A tyrosine on a helix, with two leucines close by, gives this Streptomyces aldo/keto reductase an oily patch for a binder to cover. A lysine and an arginine flank the patch, and next to it runs a stretch of short helices and loop that mixes polar and hydrophobic side chains. The binder is a 124-residue nanobody, numbered sequentially along its chain, as is the target. Every structure and outcome here is a model's prediction, and none has been checked by experiment.

The target sequence: MATAVEEGLCGAWGVSTWDPRALPGLVDAGLPRPAVLMVRAGLLVGIDVLDASETLTAQWGVAPEHVWGMSPFGGDVADPVWGQLDPRVFIEDADDVPSALQAAFRAAFLLPEVGRIAVGTDNPAHLQELISALRFEPDAGKLRTYQRLLRDRASSQAD

The starting nanobody: QVQLVESGGGLVQPGGSLRLSCAASGFTFDLYSVAWFRQAPGKEREGVSWLSAGNLARTYVDSVKDRFTISRHNANNTVYLQMNMLKPEDTAIYYCAASFGLPGILREEEADYWGQGTQVTVSS

A model of the two together, with the target as the first chain:
Amino acid sequence: MATAVEEGLCGAWGVSTWDPRALPGLVDAGLPRPAVLMVRAGLLVGIDVLDASETLTAQWGVAPEHVWGMSPFGGDVADPVWGQLDPRVFIEDADDVPSALQAAFRAAFLLPEVGRIAVGTDNPAHLQELISALRFEPDAGKLRTYQRLLRDRASSQAD
Amino acid sequence: QVQLVESGGGLVQPGGSLRLSCAASGFTFDLYSVAWFRQAPGKEREGVSWLSAGNLARTYVDSVKDRFTISRHNANNTVYLQMNMLKPEDTAIYYCAASFGLPGILREEEADYWGQGTQVTVSS
Repeated sequence: MATAVEEGLCGAWGVSTWDPRALPGLVDAGLPRPAVLMVRAGLLVGIDVLDASETLTAQWGVAPEHVWGMSPFGGDVADPVWGQLDPRVFIEDADDVPSALQAAFRAAFLLPEVGRIAVGTDNPAHLQELISALRFEPDAGKLRTYQRLLRDRASSQAD
Repeated sequence: QVQLVESGGGLVQPGGSLRLSCAASGFTFDLYSVAWFRQAPGKEREGVSWLSAGNLARTYVDSVKDRFTISRHNANNTVYLQMNMLKPEDTAIYYCAASFGLPGILREEEADYWGQGTQVTVSS
């Protein structure tokens, strides 16, 4: 893809990865910065994947507006785990209260930091709920604390 | 310094009520699941009630269901156990516990933090 862009065969290139942990070697091998980097984003993404996405983004120098999140709900909004996790804890105070879905969606923009999130749905009510979620602001400090706690627990269990 | 401090225990007659409190400090309380455990004399410590992070899901052991209510107030960093219709078999030391992790019933071995316990005695 990089050669095709240099030769004028296309305007830009991008990378999508479900698991970025293997990709730092490609950066070390001199692959040019992609115009778009797409990674998993959200509360159900494992800390090892979140850390790898942040590392890759930093190594390539991809600005957050060019990083896209995918699968913000782990692929199934009906998963019973969503009845036990309250993502609203990650949303700053506002005049009205977000739904759990709206809160999870907004939090996903900082797990890792992404500028856009791609969602798959054929339900217009869910889409409208997600569009309406954009008025809520995620609590960046609390999400950084959450990531640190995930990292600390992973280290303890790896002994 | 992380602390969980229980209060509200005491002596009560059968059929009576008590409300236990557990005050948390030194950690980001609302990211933690919380639970109450109890240990009766001569028995293993057992789970009583569990509350997910964010106050969404409540679970109770069958023997206390409909009599006990767990709740949390994240602004105060406090978890409560309202115990109604108390029976002599509810006599135990009650402990609060907290754990960071995926949603679910907090198992004893998964607890990150424990309180010191408060005695509840149900006796005529």

At the start, the nanobody's Leu31 and Tyr32 in CDR1 and Phe100 in CDR3 cover the oily patch, made of the target's Tyr146, Leu149 and Leu150. Binder Asp30 pairs with target Lys142, while CDR2 and Pro103 of CDR3 lie around target Gln84. This design is the first baseline, and each variant is built on, and compared with, the best design so far.

The first variant, D30R, scores far below the baseline. Asp30 in CDR1 forms a salt bridge with the target's Lys142, and with arginine there the model finds no convincing way to dock the nanobody. The likely cause is that two positive charges now face each other.

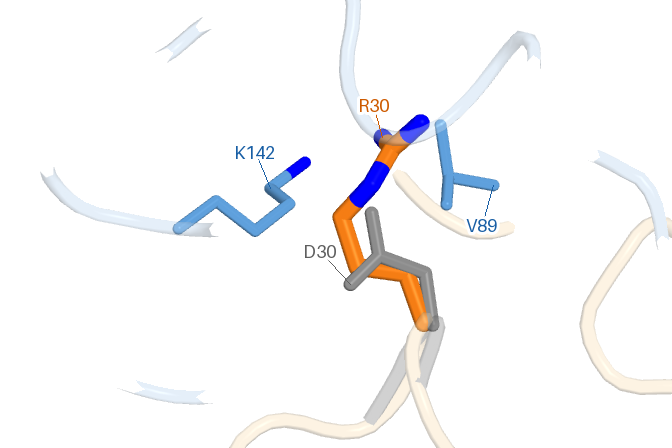
D30R laid onto the baseline's pose near target Val89 and Lys142, with the old side chain gray, the new one orange and target residues blue. Only one of the repeated predictions is pictured each time, with dashes for its possible hydrogen bonds; the text follows the consensus of the predictions, so the two can differ.

S52F/G54S, in CDR2, is much less likely to bind, by the model. In the baseline, Ser52 hydrogen-bonds to the backbone of target Gln84, and Gly54 grazes target Asp86 and Val89. The variant has no reliable pose. Both replacements add bulk close to the target, so crowding is plausible, but either could be responsible.

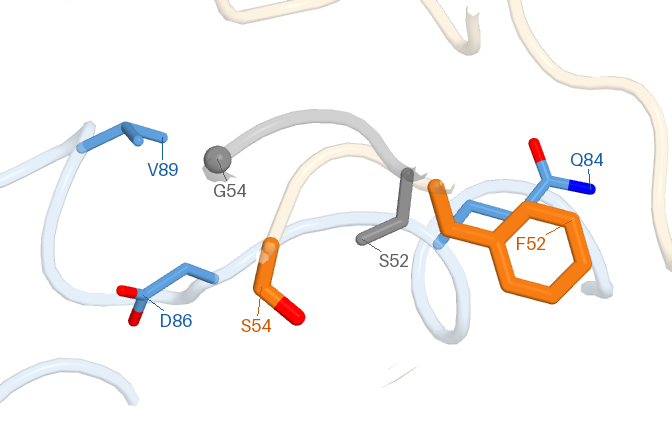
S52F/G54S with target Gln84, Asp86 and Val89.

L31M/L56P also scores far below the baseline. Leu31 nestles among the target's Phe90, Lys142, Tyr146 and Leu149, while Leu56 in CDR2 lies along Gly83, Leu85 and Asp86. Methionine is more flexible than leucine and proline constrains the backbone, so either could disturb the fit, and the model cannot place the variant with confidence.

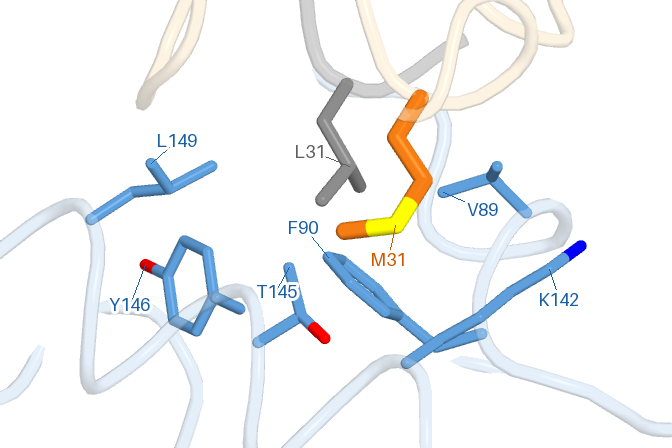
L31M among target Val89, Phe90, Lys142, Thr145, Tyr146 and Leu149.

F100Y adds a single hydroxyl, and the variant scores far below the baseline. Phe100 rests against the target's Tyr146, Leu149 and Leu150, but with tyrosine no dependable pose emerges. A snug hydrophobic site may offer the hydroxyl neither room nor a hydrogen-bond partner.

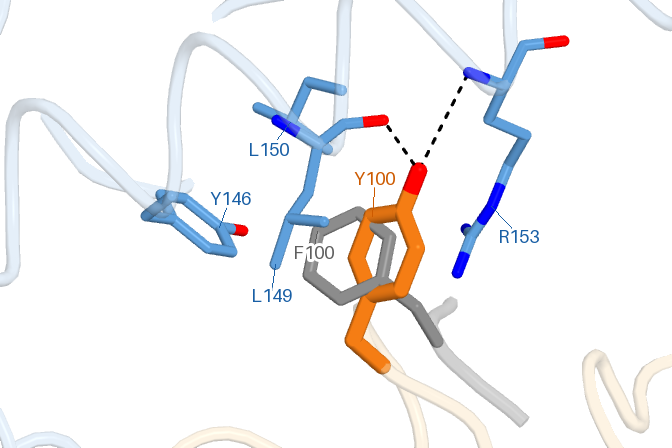
F100Y beside target Tyr146, Leu149, Leu150 and Arg153.

With S52G, the variant scores about level with the baseline, which stays in place. Glycine gives up the serine's hydrogen bond and only brushes target Gln84, while in CDR3 Asp112 gains a salt bridge to target Arg153. Either the serine's bond is worth little in this pose or the new charge pair makes up for it.

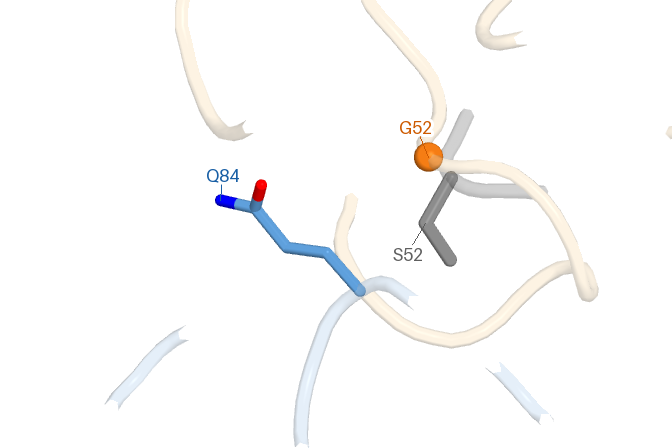
S52G next to target Gln84.

L31F leaves the nanobody far less likely to bind, by the model. Leucine's contacts with the target's Phe90, Lys142, Tyr146 and Leu149 give way to an uncertain pose. Phenylalanine is also hydrophobic, which suggests that this spot selects for size and shape as well as oiliness.

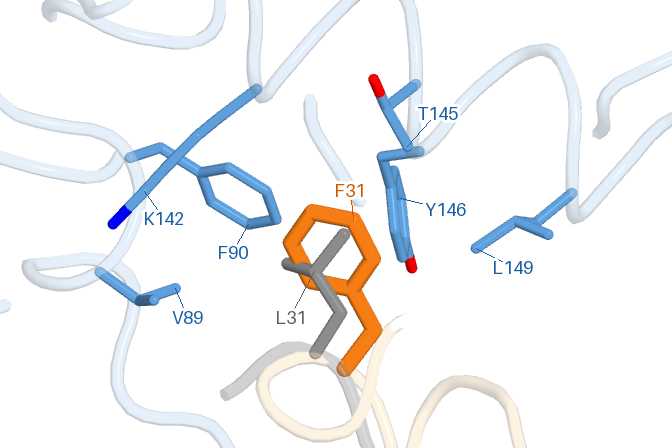
L31F with target Val89, Phe90, Lys142, Thr145, Tyr146 and Leu149.

S99T makes essentially no difference to the prediction, and the baseline is unchanged. Although this CDR3 position adjoins Phe100, neither serine nor threonine keeps steady contact with the target, so the added methyl group appears to be simply tolerated.

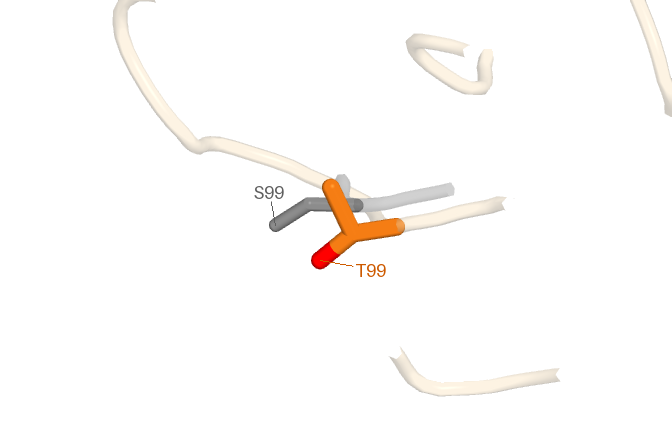
S99T, with no target residue close enough to be drawn.

D30E/G104M scores above the baseline and takes its place. Gly104 in CDR3 only skims target Gln84, whereas Met104 lies along Gly83, Gln84, Leu85 and Asp86 and makes a backbone-to-backbone hydrogen bond with Gln84. Glu30 keeps the negative charge but loses the salt bridge, just grazing target Val89 and Lys142.

The whole pose shifts as well. Binder Ser52 leaves Gln84 to hydrogen-bond with Asp86, Ala53 settles against Val89, and Leu31 draws away from Phe90 and Lys142. The methionine's broad new contact is a tempting explanation for the gain, but the two edits arrive together and neither can claim it alone.

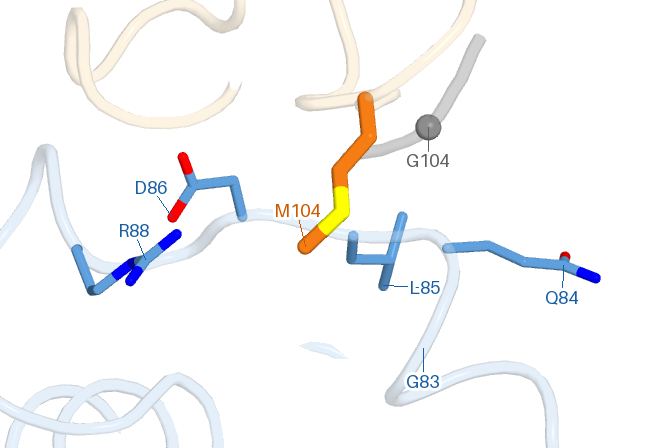
G104M with target Gly83, Gln84, Leu85, Asp86 and Arg88, the old binder laid onto the new pose.

G54D/G101L falls far below this new baseline. Gly54 in CDR2 lightly touches the target's Asp86 and Val89, and Gly101 in CDR3 lightly touches Leu85. With both replaced, the model cannot settle on a pose. Aspartate could be repelled by Asp86, and leucine could be too large for the space a glycine leaves.

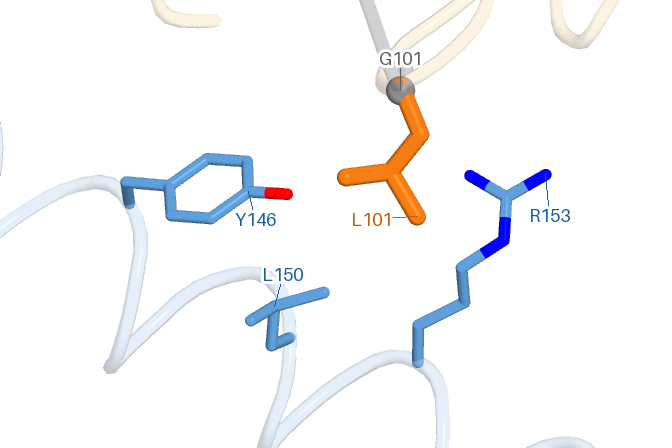
G101L laid onto the baseline's pose, with target Tyr146, Leu150 and Arg153.

By the model, F100M/D112N is far less likely to bind. In the current baseline, Phe100 contacts the target's Tyr146, Leu149, Leu150 and Arg153, and Asp112 forms a salt bridge with that same arginine. The variant gives up both a flat ring and a negative charge at this end of the site, and it has no trustworthy pose. Their separate costs are unknown.

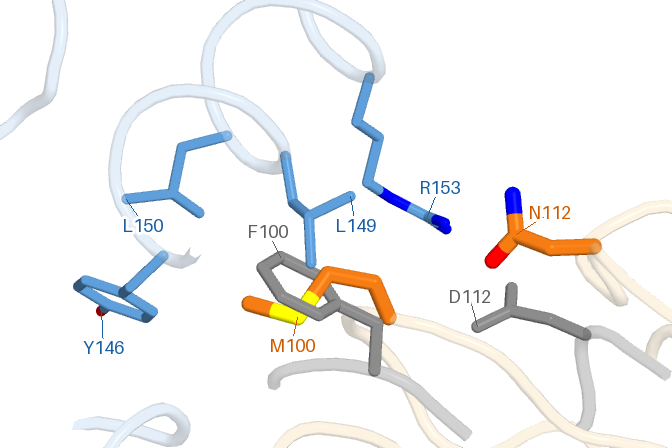
F100M/D112N with target Tyr146, Leu149, Leu150 and Arg153.

G101L on its own scores far below the baseline. Where glycine grazes target Leu85, leucine makes only glancing contact with Gln84, Leu85 and Arg153. Binder Glu30 moves against Lys142, but Leu31 loses Tyr146 and Ser52 loses its hold on Asp86. The added bulk seems to disturb its surroundings without finding a pocket. This edit is therefore enough for a large loss, leaving the effect of G54D unresolved.

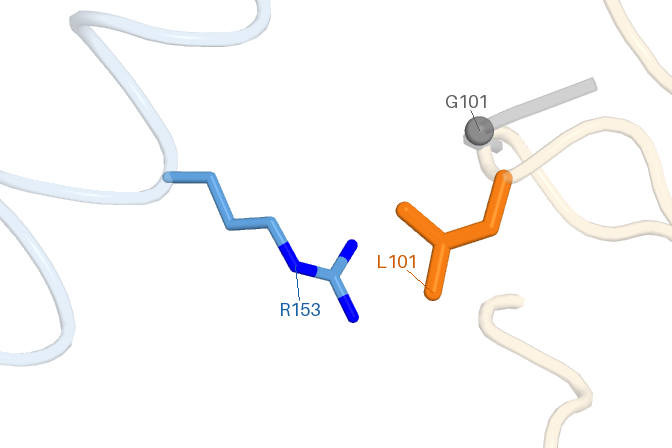
G101L near target Arg153.

L102F/M104G, in CDR3, scores far below the baseline too. Leu102 rests on target Phe90 and makes a backbone-to-backbone hydrogen bond with Asp86, whereas Phe102 merely brushes Val81 and Gln84. Glycine at 104 retains a backbone hydrogen bond to Gln84 but none of the methionine's packing.

The pose shifts and some features of the starting design return, including a salt bridge from position 30 to target Lys142 and contact between Leu31 and target Phe90. CDR2, meanwhile, lets go of Asp86 and Val89. The grip around Asp86 appears to matter more than those recovered contacts, though the loss cannot be assigned to one edit.

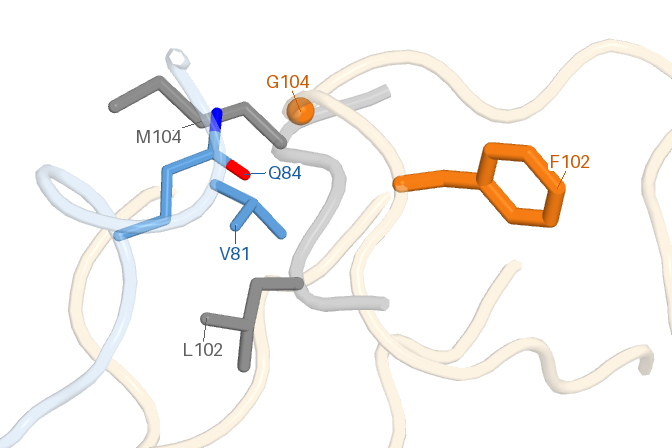
L102F/M104G with target Val81 and Gln84, the old binder laid onto the new pose.

The model rates L31R/D112N far less likely to bind. In the baseline, Leu31 sits among the target's Val89, Thr145, Tyr146 and Leu149, and Asp112 pairs with Arg153. The variant cannot be docked with any certainty. It puts a positive charge into a mostly hydrophobic spot near Lys142 and also removes the arginine's charged partner, and either change could hurt.

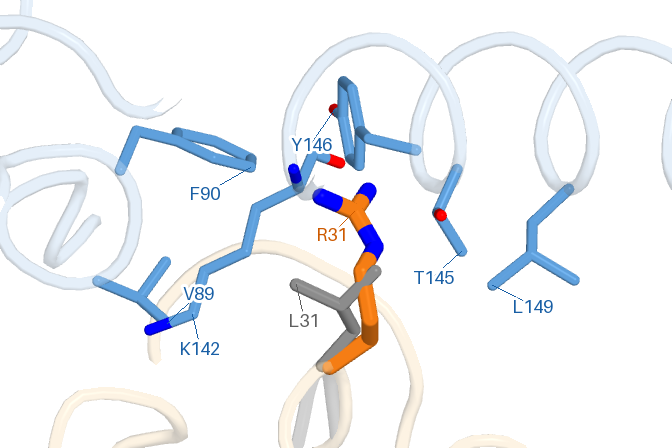
L31R laid onto the baseline's pose, with target Val89, Phe90, Lys142, Thr145, Tyr146 and Leu149.

L56F scores above the baseline and is carried forward. Since the pose shifted, Leu56 in CDR2 has rested on the target's Arg88. Phenylalanine keeps that contact and also reaches Val97 in a target loop. An aromatic ring can lie well against an arginine, and the extra hydrophobic contact probably helps. This gain belongs to a single edit.

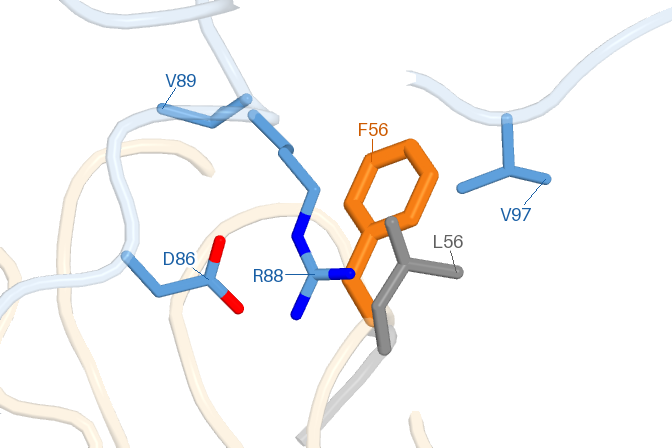
L56F with target Asp86, Arg88, Val89 and Val97.

A57L/D112N scores below the updated baseline. Ala57 in CDR2 grazes the target's Asp86 and Arg88, while leucine presses against Asp86. Asn112 loses the salt bridge to Arg153 and has no lasting target contact. The backbones of binder Gly54 and Phe56 gain hydrogen bonds to Asp86, but Leu102 loses its own and trades Pro87 for Leu85, and Leu31 loses Val89. The new contacts apparently do not repay the lost ones. Since a pose survives here, D112N does not always abolish docking, although its own cost is never isolated.

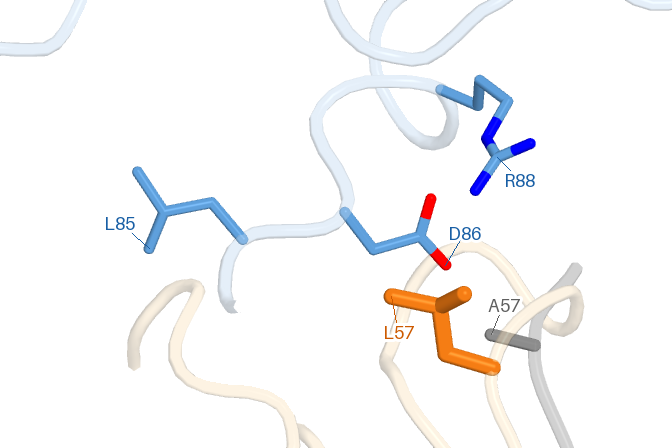
A57L with target Leu85, Asp86 and Arg88.

The best design overall carries D30E/L56F/G104M. It scores far above the starting nanobody, and its interface is predicted with confidence.

Its sequence: QVQLVESGGGLVQPGGSLRLSCAASGFTFELYSVAWFRQAPGKEREGVSWLSAGNFARTYVDSVKDRFTISRHNANNTVYLQMNMLKPEDTAIYYCAASFGLPMILREEEADYWGQGTQVTVSS

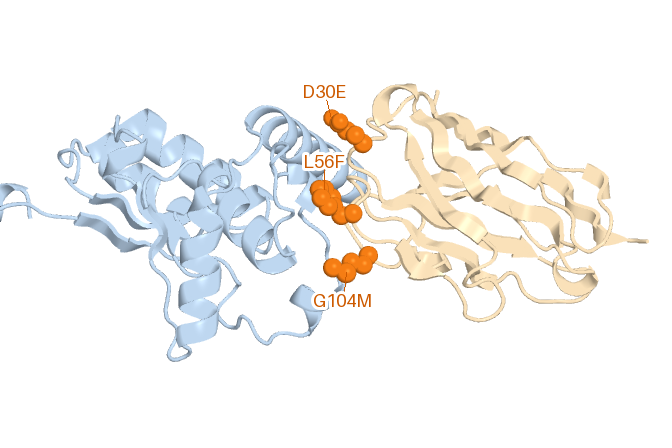
The whole final complex, with the target pale blue, the binder pale orange and the side chains that differ from the start shown as orange spheres.

The predictions favor a binder that holds two neighboring parts of this target. On the helix bearing Tyr146, they favor closely fitted hydrophobic side chains: leucine at binder position 31, which also reaches target Val89, and phenylalanine at 100, against Tyr146, Leu149, Leu150 and Arg153. An aspartate at 112 supplies a partner for Arg153. Position 30 is acidic in every baseline, although the best design does without its salt bridge to Lys142.

Along the target's Gln84 to Phe90 stretch, the favored design combines hydrogen bonds with nonpolar packing. Binder Leu102 and Met104 bond through their backbones to Asp86 and Gln84, with the leucine covering Pro87 and Phe90 and the methionine lying along Gln84 to Asp86. In CDR2, a small polar Ser52 meets Asp86, Ala53 meets Val89, and an aromatic ring at 56 spans Arg88 and Val97.

The clearest things to avoid, by the model, are a positive charge at 30 facing Lys142, a bulky ring at 31, a hydroxyl on the ring at 100, and a large side chain in place of Gly101. Enlarging positions 52, 54, 57 or 102, or neutralizing Asp112, also looks unpromising, but that evidence comes only from paired edits.